Shaping a minibinder for a Fibrobacter DUF721 protein

An asparagine interrupts a stripe of leucine, isoleucine and valine side chains on the target, a DUF721 domain-containing protein from Fibrobacter. An 84-residue minibinder lays two helices against this largely helical site.

Target sequence: MFETKRTSNKSYTGNKVQDIQVLLERVLQKNHITEDINFKTISERFSEVVGPLLVGHVKPEKIDKNILVLKVANSALKFEMNLQKKAIIGKCNTLLGKPFIQGIRFV

Starting binder: SYVARLRRTIRDDRKYIAKIERTLRELAGIEQLTEDNLAASGGAEGRRFAALLRRVQRIMREIRRYARVLKRGLARTEAALAAQ

A model of the two together, with the target as the first chain:
């Protein structure tokens, strides 16, 4: 039979840094703030992601959790962009400085 | 209609900006908590709190910059409505 755990010594745990990190993460995820800010970063520098020739024909729409949604002008371009999916993810994550983008959806 | 779209945009933008401002207040609390723990710590633990503090402050600066962009956009939409 398990006893109810008393909380008398949890205030002295040696990992207060981790506790604050959890609070920070929770605040940032609460209203999709991380997605919105990362989307702004990618959008502002999108020519670096797809190149100056394509930036007028591909528009970032949003980040849905970890999926970057890109609007593409036509079906032939959408097919070509799908072939470059991994390269696009890599460039996005380099711009962000972290492995945040995990996939792309072309619409 | 154009005017109806402007009003909806203003309402939505104000609501989102209020959410951003609340997030900044919550982050200021986390910043203060981190500062207090840094002041009470030393050695490797102190270095970890200092790194966390820098990260919190960097995130707050980025969110403030984002909020300024949103507020300028809102002001333009408000001006467009006022011209109607």
């Amino acid at each position: 039979m398990f006893e109810t755990k008393r909380t008398s010594n949890k205030s002295y745990t040696g990992n207060k840094v981790q506790d604050i990190q959890v609070l920070l993460e929770r605040v940032l995820q609460k209203n999709h703030i991380t997605e919105d800010i990362n989307f702004k970063t990618i959008s502002e520098r999108f020519s670096e992601v797809v190149g100056p020739l394509l930036v007028g024909h591909v528009k970032p729409e949003k980040i849905d959790k970890n999926i970057l949604v890109l609007k593409v002008a036509n079906s032939a371009l959408k097919f070509e962009m799908n072939l470059q999916k991994k390269a696009i993810i890599g460039k996005c994550n380099t711009l962000l400085g972290k492995p945040f983008i995990q996939g792309i959806r072309f619409v | 209609s154009y005017v109806a779209r402007l009003r909806r945009t203003i309402r939505d933008d104000r609501k989102y900006i209020a959410k951003i401002e609340r997030t900044l207040r919550e982050l200021a609390g986390i910043e203060q908590l981190t500062e207090d723990n840094l002041a009470a710590s030393g050695g490797a633990e102190g270095r970890r709190f200092a790194a966390l503090l820098r990260r919190v402050q960097r995130i707050m600066r980025e969110i403030r910059r984002y909020a300024r962009v949103l507020k300028r956009g809102l002001a333009r939409t408000e001006a467009a409505l006022a011209a109607q």

Every structure and every effect on binding here is a computational judgment, with nothing measured. Each candidate is compared with the parent sequence, meaning the best design so far. Residues belong to the binder unless marked as the target's.

1. Q: Does Thr23→Ser + Asn37→Gly + Arg55→Met weaken or strengthen the predicted grip? A: Neither, it is essentially unchanged, and the parent sequence stays. In helix 1, Ser23 hydrogen-bonds to target Asn31, Gly37 only grazes target Tyr12, and Ala40 comes to rest on that tyrosine. In helix 2, Met55 loses most of the arginine's contact with target Leu24. These gains and losses may cancel.

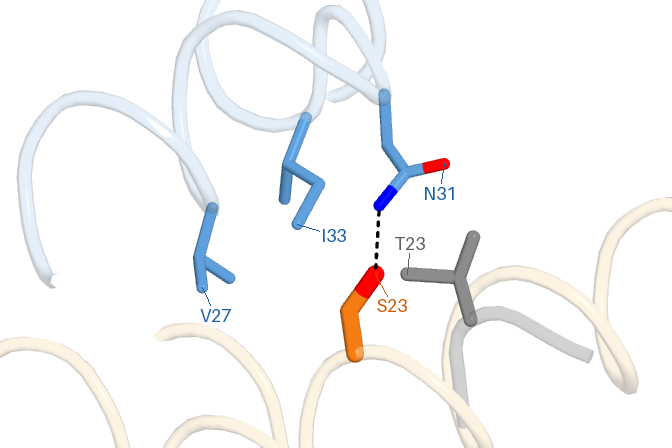
Thr23→Ser, with the old side chain gray, the new one orange, and target Val27, Asn31 and Ile33 blue. The close-ups each come from a single predicted structure, whose polar contacts are dashed; the description keeps to bonds found in a majority of the models.

2. Q: Is Asn37→Tyr + Arg65→Glu a predicted upgrade or downgrade? A: Essentially a lateral move, so it is not kept. The larger Tyr37 lies against target Lys16 and Ile20, which asparagine hardly reaches, while position 65 makes no lasting contact either way. Ile20 and Thr23 also gain contact with target Ile33, so added contact alone need not improve a design.

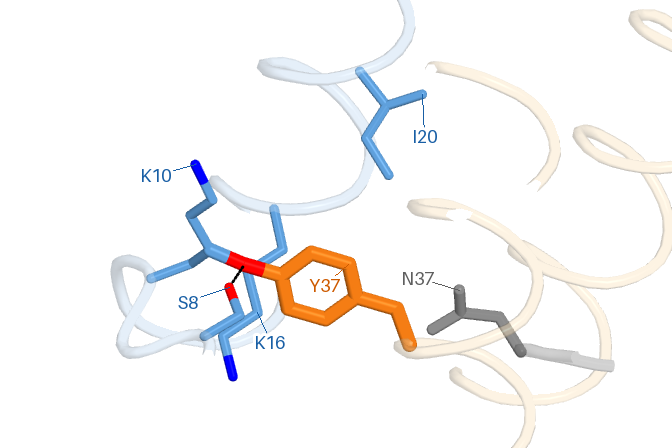
Asn37→Tyr with target Ser8, Lys10, Lys16 and Ile20.

3. Q: Does Lys19→Thr + Glu45→Tyr + Ile63→Leu raise, lower or preserve predicted binding? A: It lowers it, and the candidate is dropped. Thr19 still meets target Asn31, and Leu63 still meets target Ile33. Tyr45 gives up a faint contact with target Lys16 and Val17, and Tyr16 loses its hydrogen bond to target Asp36. The contacts single out no culprit.

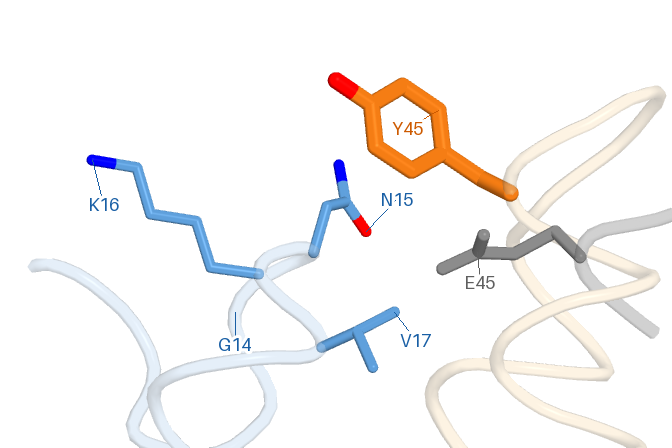
Glu45→Tyr with target Gly14, Asn15, Lys16 and Val17.

4. Q: Is the computed effect of Glu26→Val + Tyr66→Phe on affinity positive, negative or null? A: Null, so neither is kept. Val26 holds on to target Val27 but cannot form the glutamate's salt bridge with target Lys30. Phe66 covers target Asp36, Ile37 and Lys40 just as tyrosine does. Both the bridge and the hydroxyl appear dispensable here.

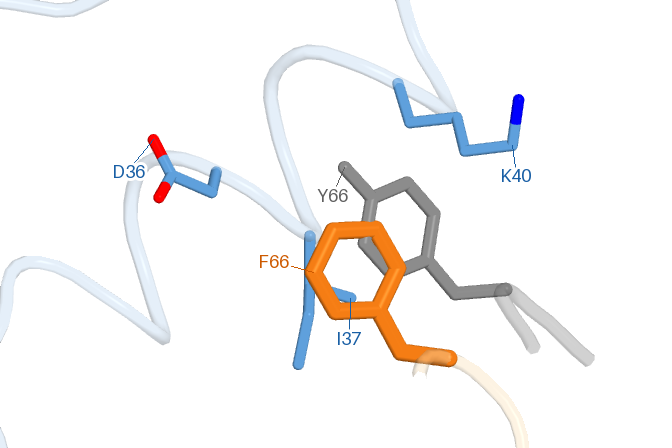
Tyr66→Phe with target Asp36, Ile37 and Lys40.

5. Q: Is Tyr16→Leu + Asp36→Glu expected to bind better or worse than the parent sequence? A: They are comparable, and the parent sequence stays. Leu16 loses the hydrogen bond to target Asp36 but rests against that residue and target Lys40. Binder position 36 remains out of steady contact. Asp13 gains a salt bridge with target Lys40, while Lys19 and Ile20 move onto target Ile33 and Ile63 leaves it.

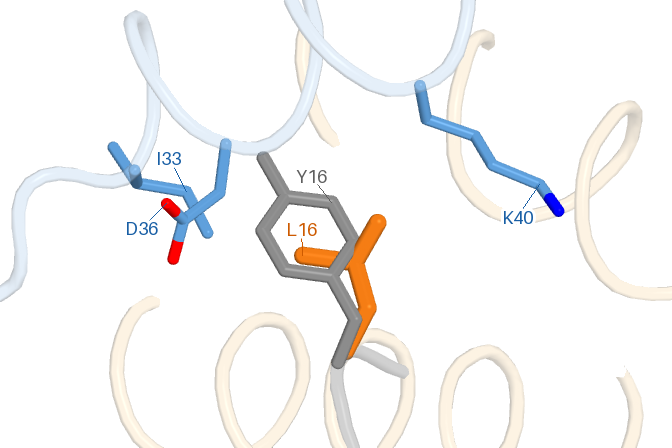
Tyr16→Leu with target Ile33, Asp36 and Lys40, the old binder overlaid on the new pose.

6. Q: Does Glu26→Val + Val69→Leu weaken or strengthen the modelled grip? A: Neither, and the pair is set aside. Val26 again retains contact with target Val27 without the bridge to target Lys30. Leu69, though longer than valine, only brushes target Lys40. Neither lost interaction seems to carry much weight.

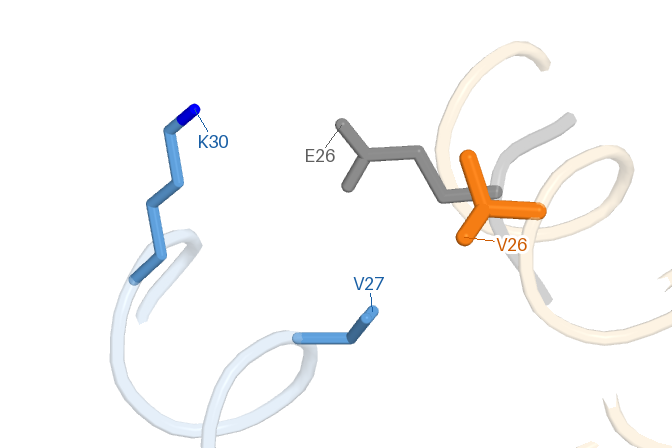
Glu26→Val with target Val27 and Lys30.

7. Q: Should Phe49→Tyr + Ile63→Tyr + Val69→Glu count as a predicted upgrade or downgrade? A: An upgrade, and it becomes the parent sequence. All three lie in helix 2. Tyr49 keeps the ring contacts with target Lys16, Val17 and Ile20, Tyr63 stays on target Ile33, and Glu69 lets go of target Lys40, as does Tyr66. In helix 1, Thr23 now hydrogen-bonds to target Asn31, and binder Ile20 reaches target Ile33. The helices may sit better overall, but no single substitution can take the credit.

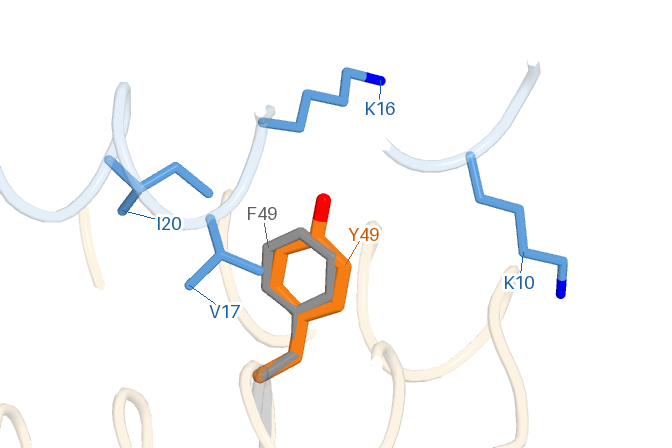
Phe49→Tyr with target Lys10, Lys16, Val17 and Ile20, the old binder overlaid on the new pose.

8. Q: Does Tyr49→Phe + Leu70→Ile raise, lower or preserve computed binding? A: It raises it, and both are carried forward. Phe49 touches the same target residues as tyrosine. Ile70 keeps the leucine's contact with target Lys40 but leaves target Ile37. Elsewhere, Tyr16 gains target Lys40 and Ile30 regains target Val27. The benefit may come from this adjusted fit, though the two substitutions are not separated.

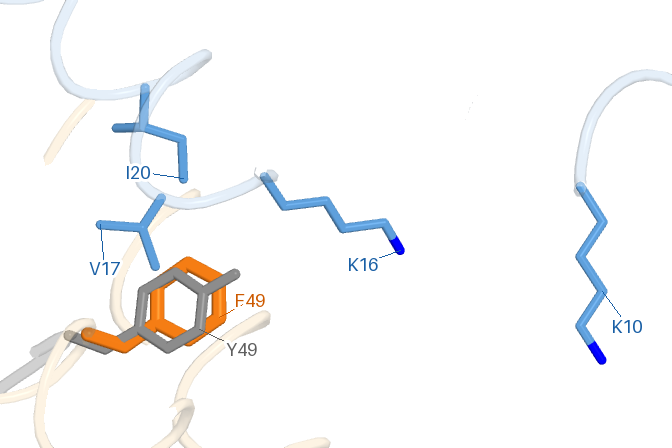
Tyr49→Phe with target Lys10, Lys16, Val17 and Ile20.

9. Q: Is the predicted effect of Leu27→His on affinity positive, negative or null? A: Negative, so Leu27 stays. Histidine keeps the contact with target Val27 and adds target Leu28, but a polar ring probably suits these hydrophobic side chains poorly. Farther along helix 1, Asp13 loses its salt bridge with target Lys40, and Lys19 its bridge with target Asp36. New hydrogen bonds from Tyr16 and Glu26 apparently do not compensate.

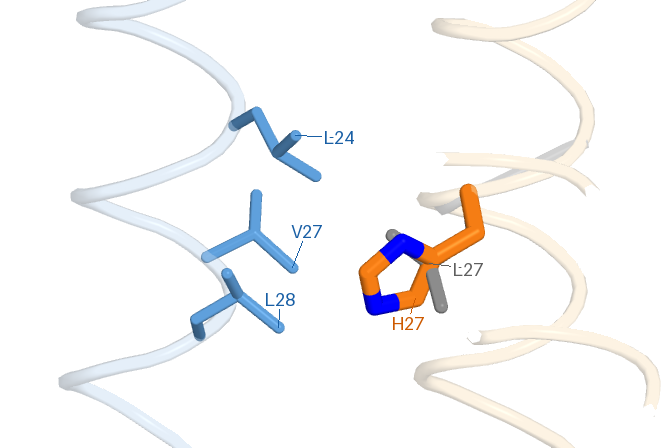
Leu27→His with target Leu24, Val27 and Leu28, the old binder overlaid on the new pose.

10. Q: Is Tyr16→Leu alone expected to bind better or worse than the parent sequence? A: Better, and it is carried forward. Tyrosine lies against target Asp36 and Lys40, whereas leucine meets only the aspartate, so the contacts do not explain the gain. Unlike in candidate 5, the tyrosine here has no hydrogen bond to lose, which may be why the outcomes differ.

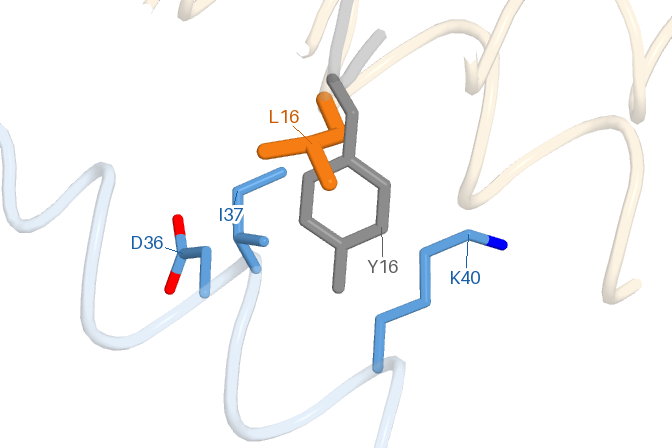
Tyr16→Leu with target Asp36, Ile37 and Lys40.

11. Q: Does Glu45→Asp weaken or strengthen the predicted grip? A: Neither, so Glu45 stays. Glutamate merely skims target Val17, while the shorter aspartate rests on target Thr13 and hydrogen-bonds to it. A bond at the edge of the site may be worth little because water competes for the same groups.

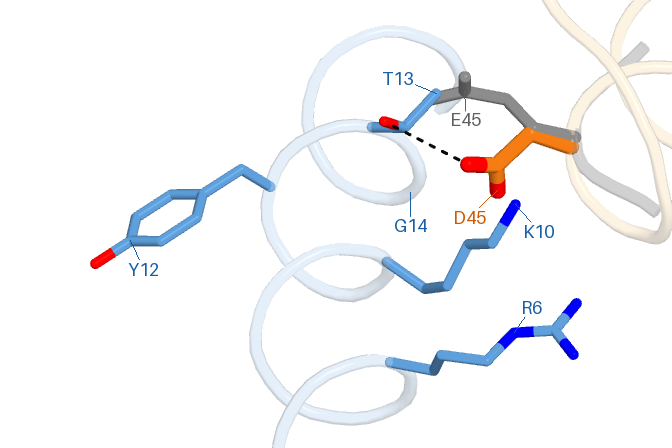
Glu45→Asp with target Arg6, Lys10, Tyr12, Thr13 and Gly14.

12. Q: Is Thr23→His a computed upgrade or downgrade? A: A downgrade, so Thr23 stays. Both side chains hydrogen-bond to target Asn31, but histidine leans on target Val27 in place of target Ile33, and Tyr63 loses contact with target Leu28. Since serine is tolerated in candidate 1, the likely problem is bulk in a spot suited to a small side chain.

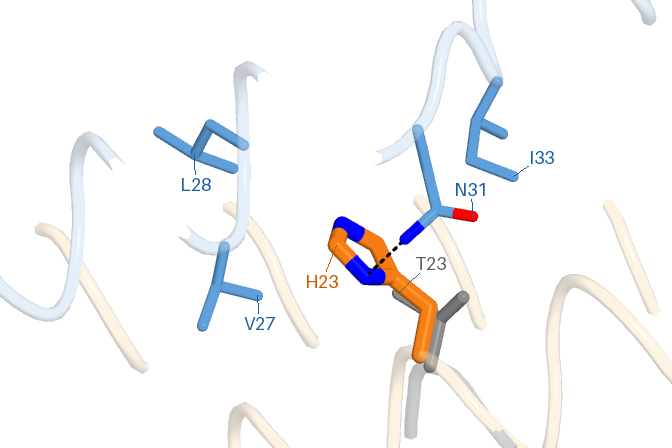
Thr23→His with target Val27, Leu28, Asn31 and Ile33.

13. Q: Does Glu45→Lys + Phe49→Thr + Ile59→Trp raise, lower or preserve modelled binding? A: It lowers it, and none is kept. Lys45 is as peripheral as glutamate. Thr49 scarcely reaches target Val17, where phenylalanine spans target Lys16, Val17 and Ile20, and Arg48 also leaves that valine. Trp59 keeps target Leu28 but loses target Leu24. Reduced hydrophobic cover is a plausible cause, although no substitution is isolated.

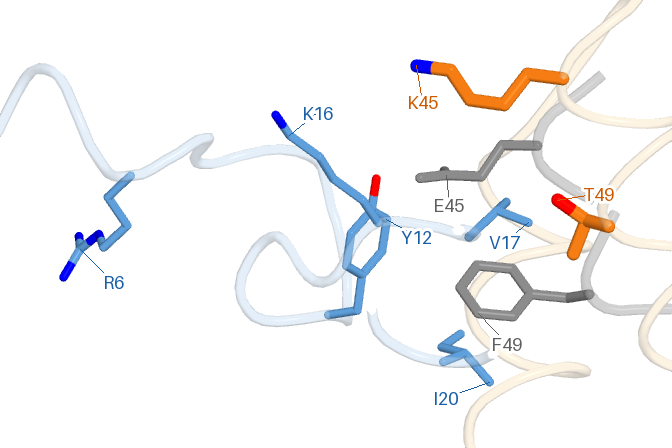
Phe49→Thr + Glu45→Lys with target Arg6, Tyr12, Lys16, Val17 and Ile20.

14. Q: Is the expected effect of Glu45→Asp + Arg48→Lys + Phe49→Tyr on affinity positive, negative or null? A: Null, and the parent sequence stays. Asp45 finds no lasting partner this time. Lys48 takes over the arginine's place on target Val17, and Tyr49 covers the same patch as phenylalanine. Each substitution conserves charge or aromatic character, which probably explains the tolerance.

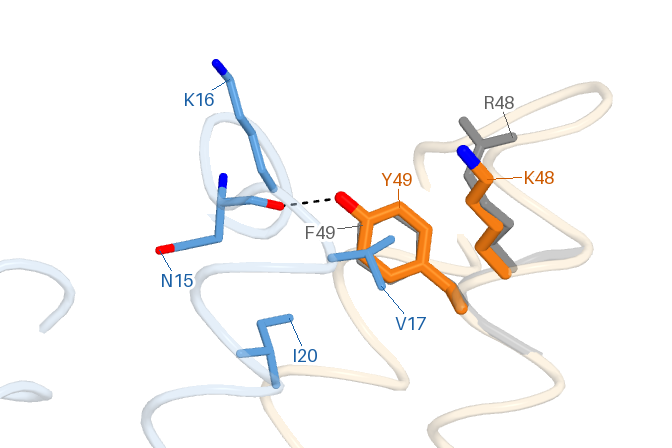
Phe49→Tyr + Arg48→Lys with target Asn15, Lys16, Val17 and Ile20, the old binder overlaid on the new pose.

15. Q: Is Phe49→Tyr + Ala75→Arg predicted to bind better or worse than the parent sequence? A: They are comparable, so neither substitution is adopted. Tyr49 retains the ring contacts and adds a hydrogen bond to the backbone of target Val17. Position 75 has no steady contact before or after. At position 49, the ring seems to matter more than the hydroxyl.

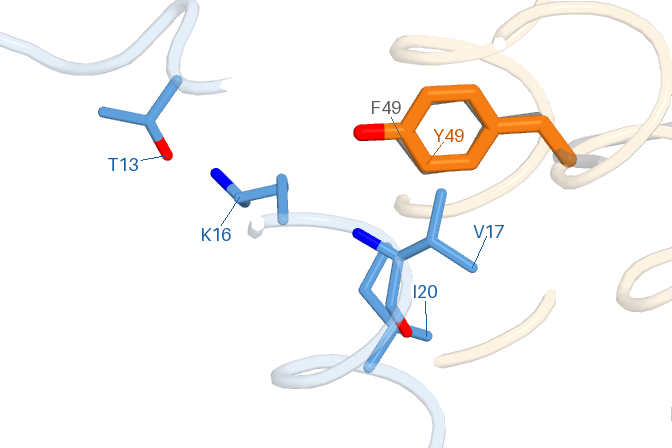
Phe49→Tyr with target Thr13, Lys16, Val17 and Ile20.

16. Q: Does Leu33→Ile + Arg55→His + Tyr63→Ile weaken or strengthen the computed grip? A: It weakens it, and the candidate is dropped. Binder Ile33 still meets target Ile20. His55 loses the arginine's salt bridge with target Glu25 and most of its contact with target Leu24. Ile63 only grazes target Leu28, whereas tyrosine spans target Leu28 and Ile33. The shorter side chains at 55 and 63 probably lack the reach, but their shares of the loss are unknown.

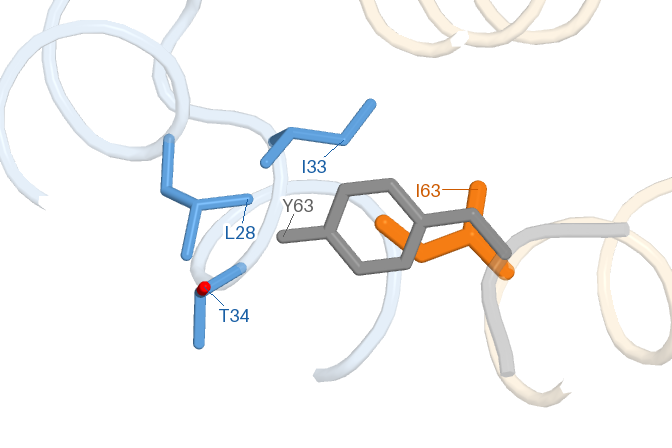
Tyr63→Ile with target Leu28, Ile33 and Thr34.

The best design overall is candidate 10, which differs from the start by Tyr16→Leu + Ile63→Tyr + Val69→Glu + Leu70→Ile. It is predicted to bind far better than the start, and its interface is modelled with confidence.

Final binder: SYVARLRRTIRDDRKLIAKIERTLRELAGIEQLTEDNLAASGGAEGRRFAALLRRVQRIMREYRRYAREIKRGLARTEAALAAQ

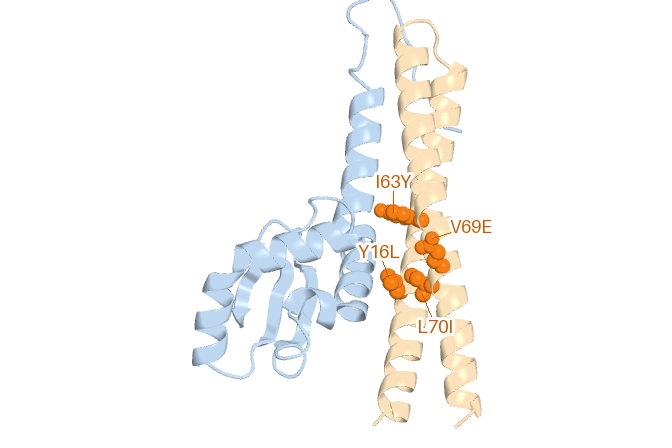
The final complex, with the target pale blue, the binder pale orange, and side chains that differ from the start as orange spheres.

The predictions favor continuous hydrophobic cover of the target's stripe, from its Val17 to its Ile37. Aliphatic Ile20, Leu27, Ile30 and Leu33 supply this from helix 1, and Leu52, Val56 and Ile59 from helix 2. Aromatic rings complete it: phenylalanine or tyrosine at 49, tyrosine at 66 (where phenylalanine also appears tolerated), and tyrosine at 63, though that one is never tested alone.

Around this core, they favor a small hydroxyl-bearing side chain at 23, facing target Asn31, and leucine over tyrosine at 16 in the final setting. Asp13, Lys19, Glu26 and Arg55 pair with target Lys40, Asp36, Lys30 and Glu25 respectively, although the Glu26 bridge appears optional. Extra contacts from positions 37 and 45 bring no evident benefit. The predictions argue against histidine at 23 or 27, and against combinations that remove the ring at 49 while enlarging 59, or that shorten both 55 and 63.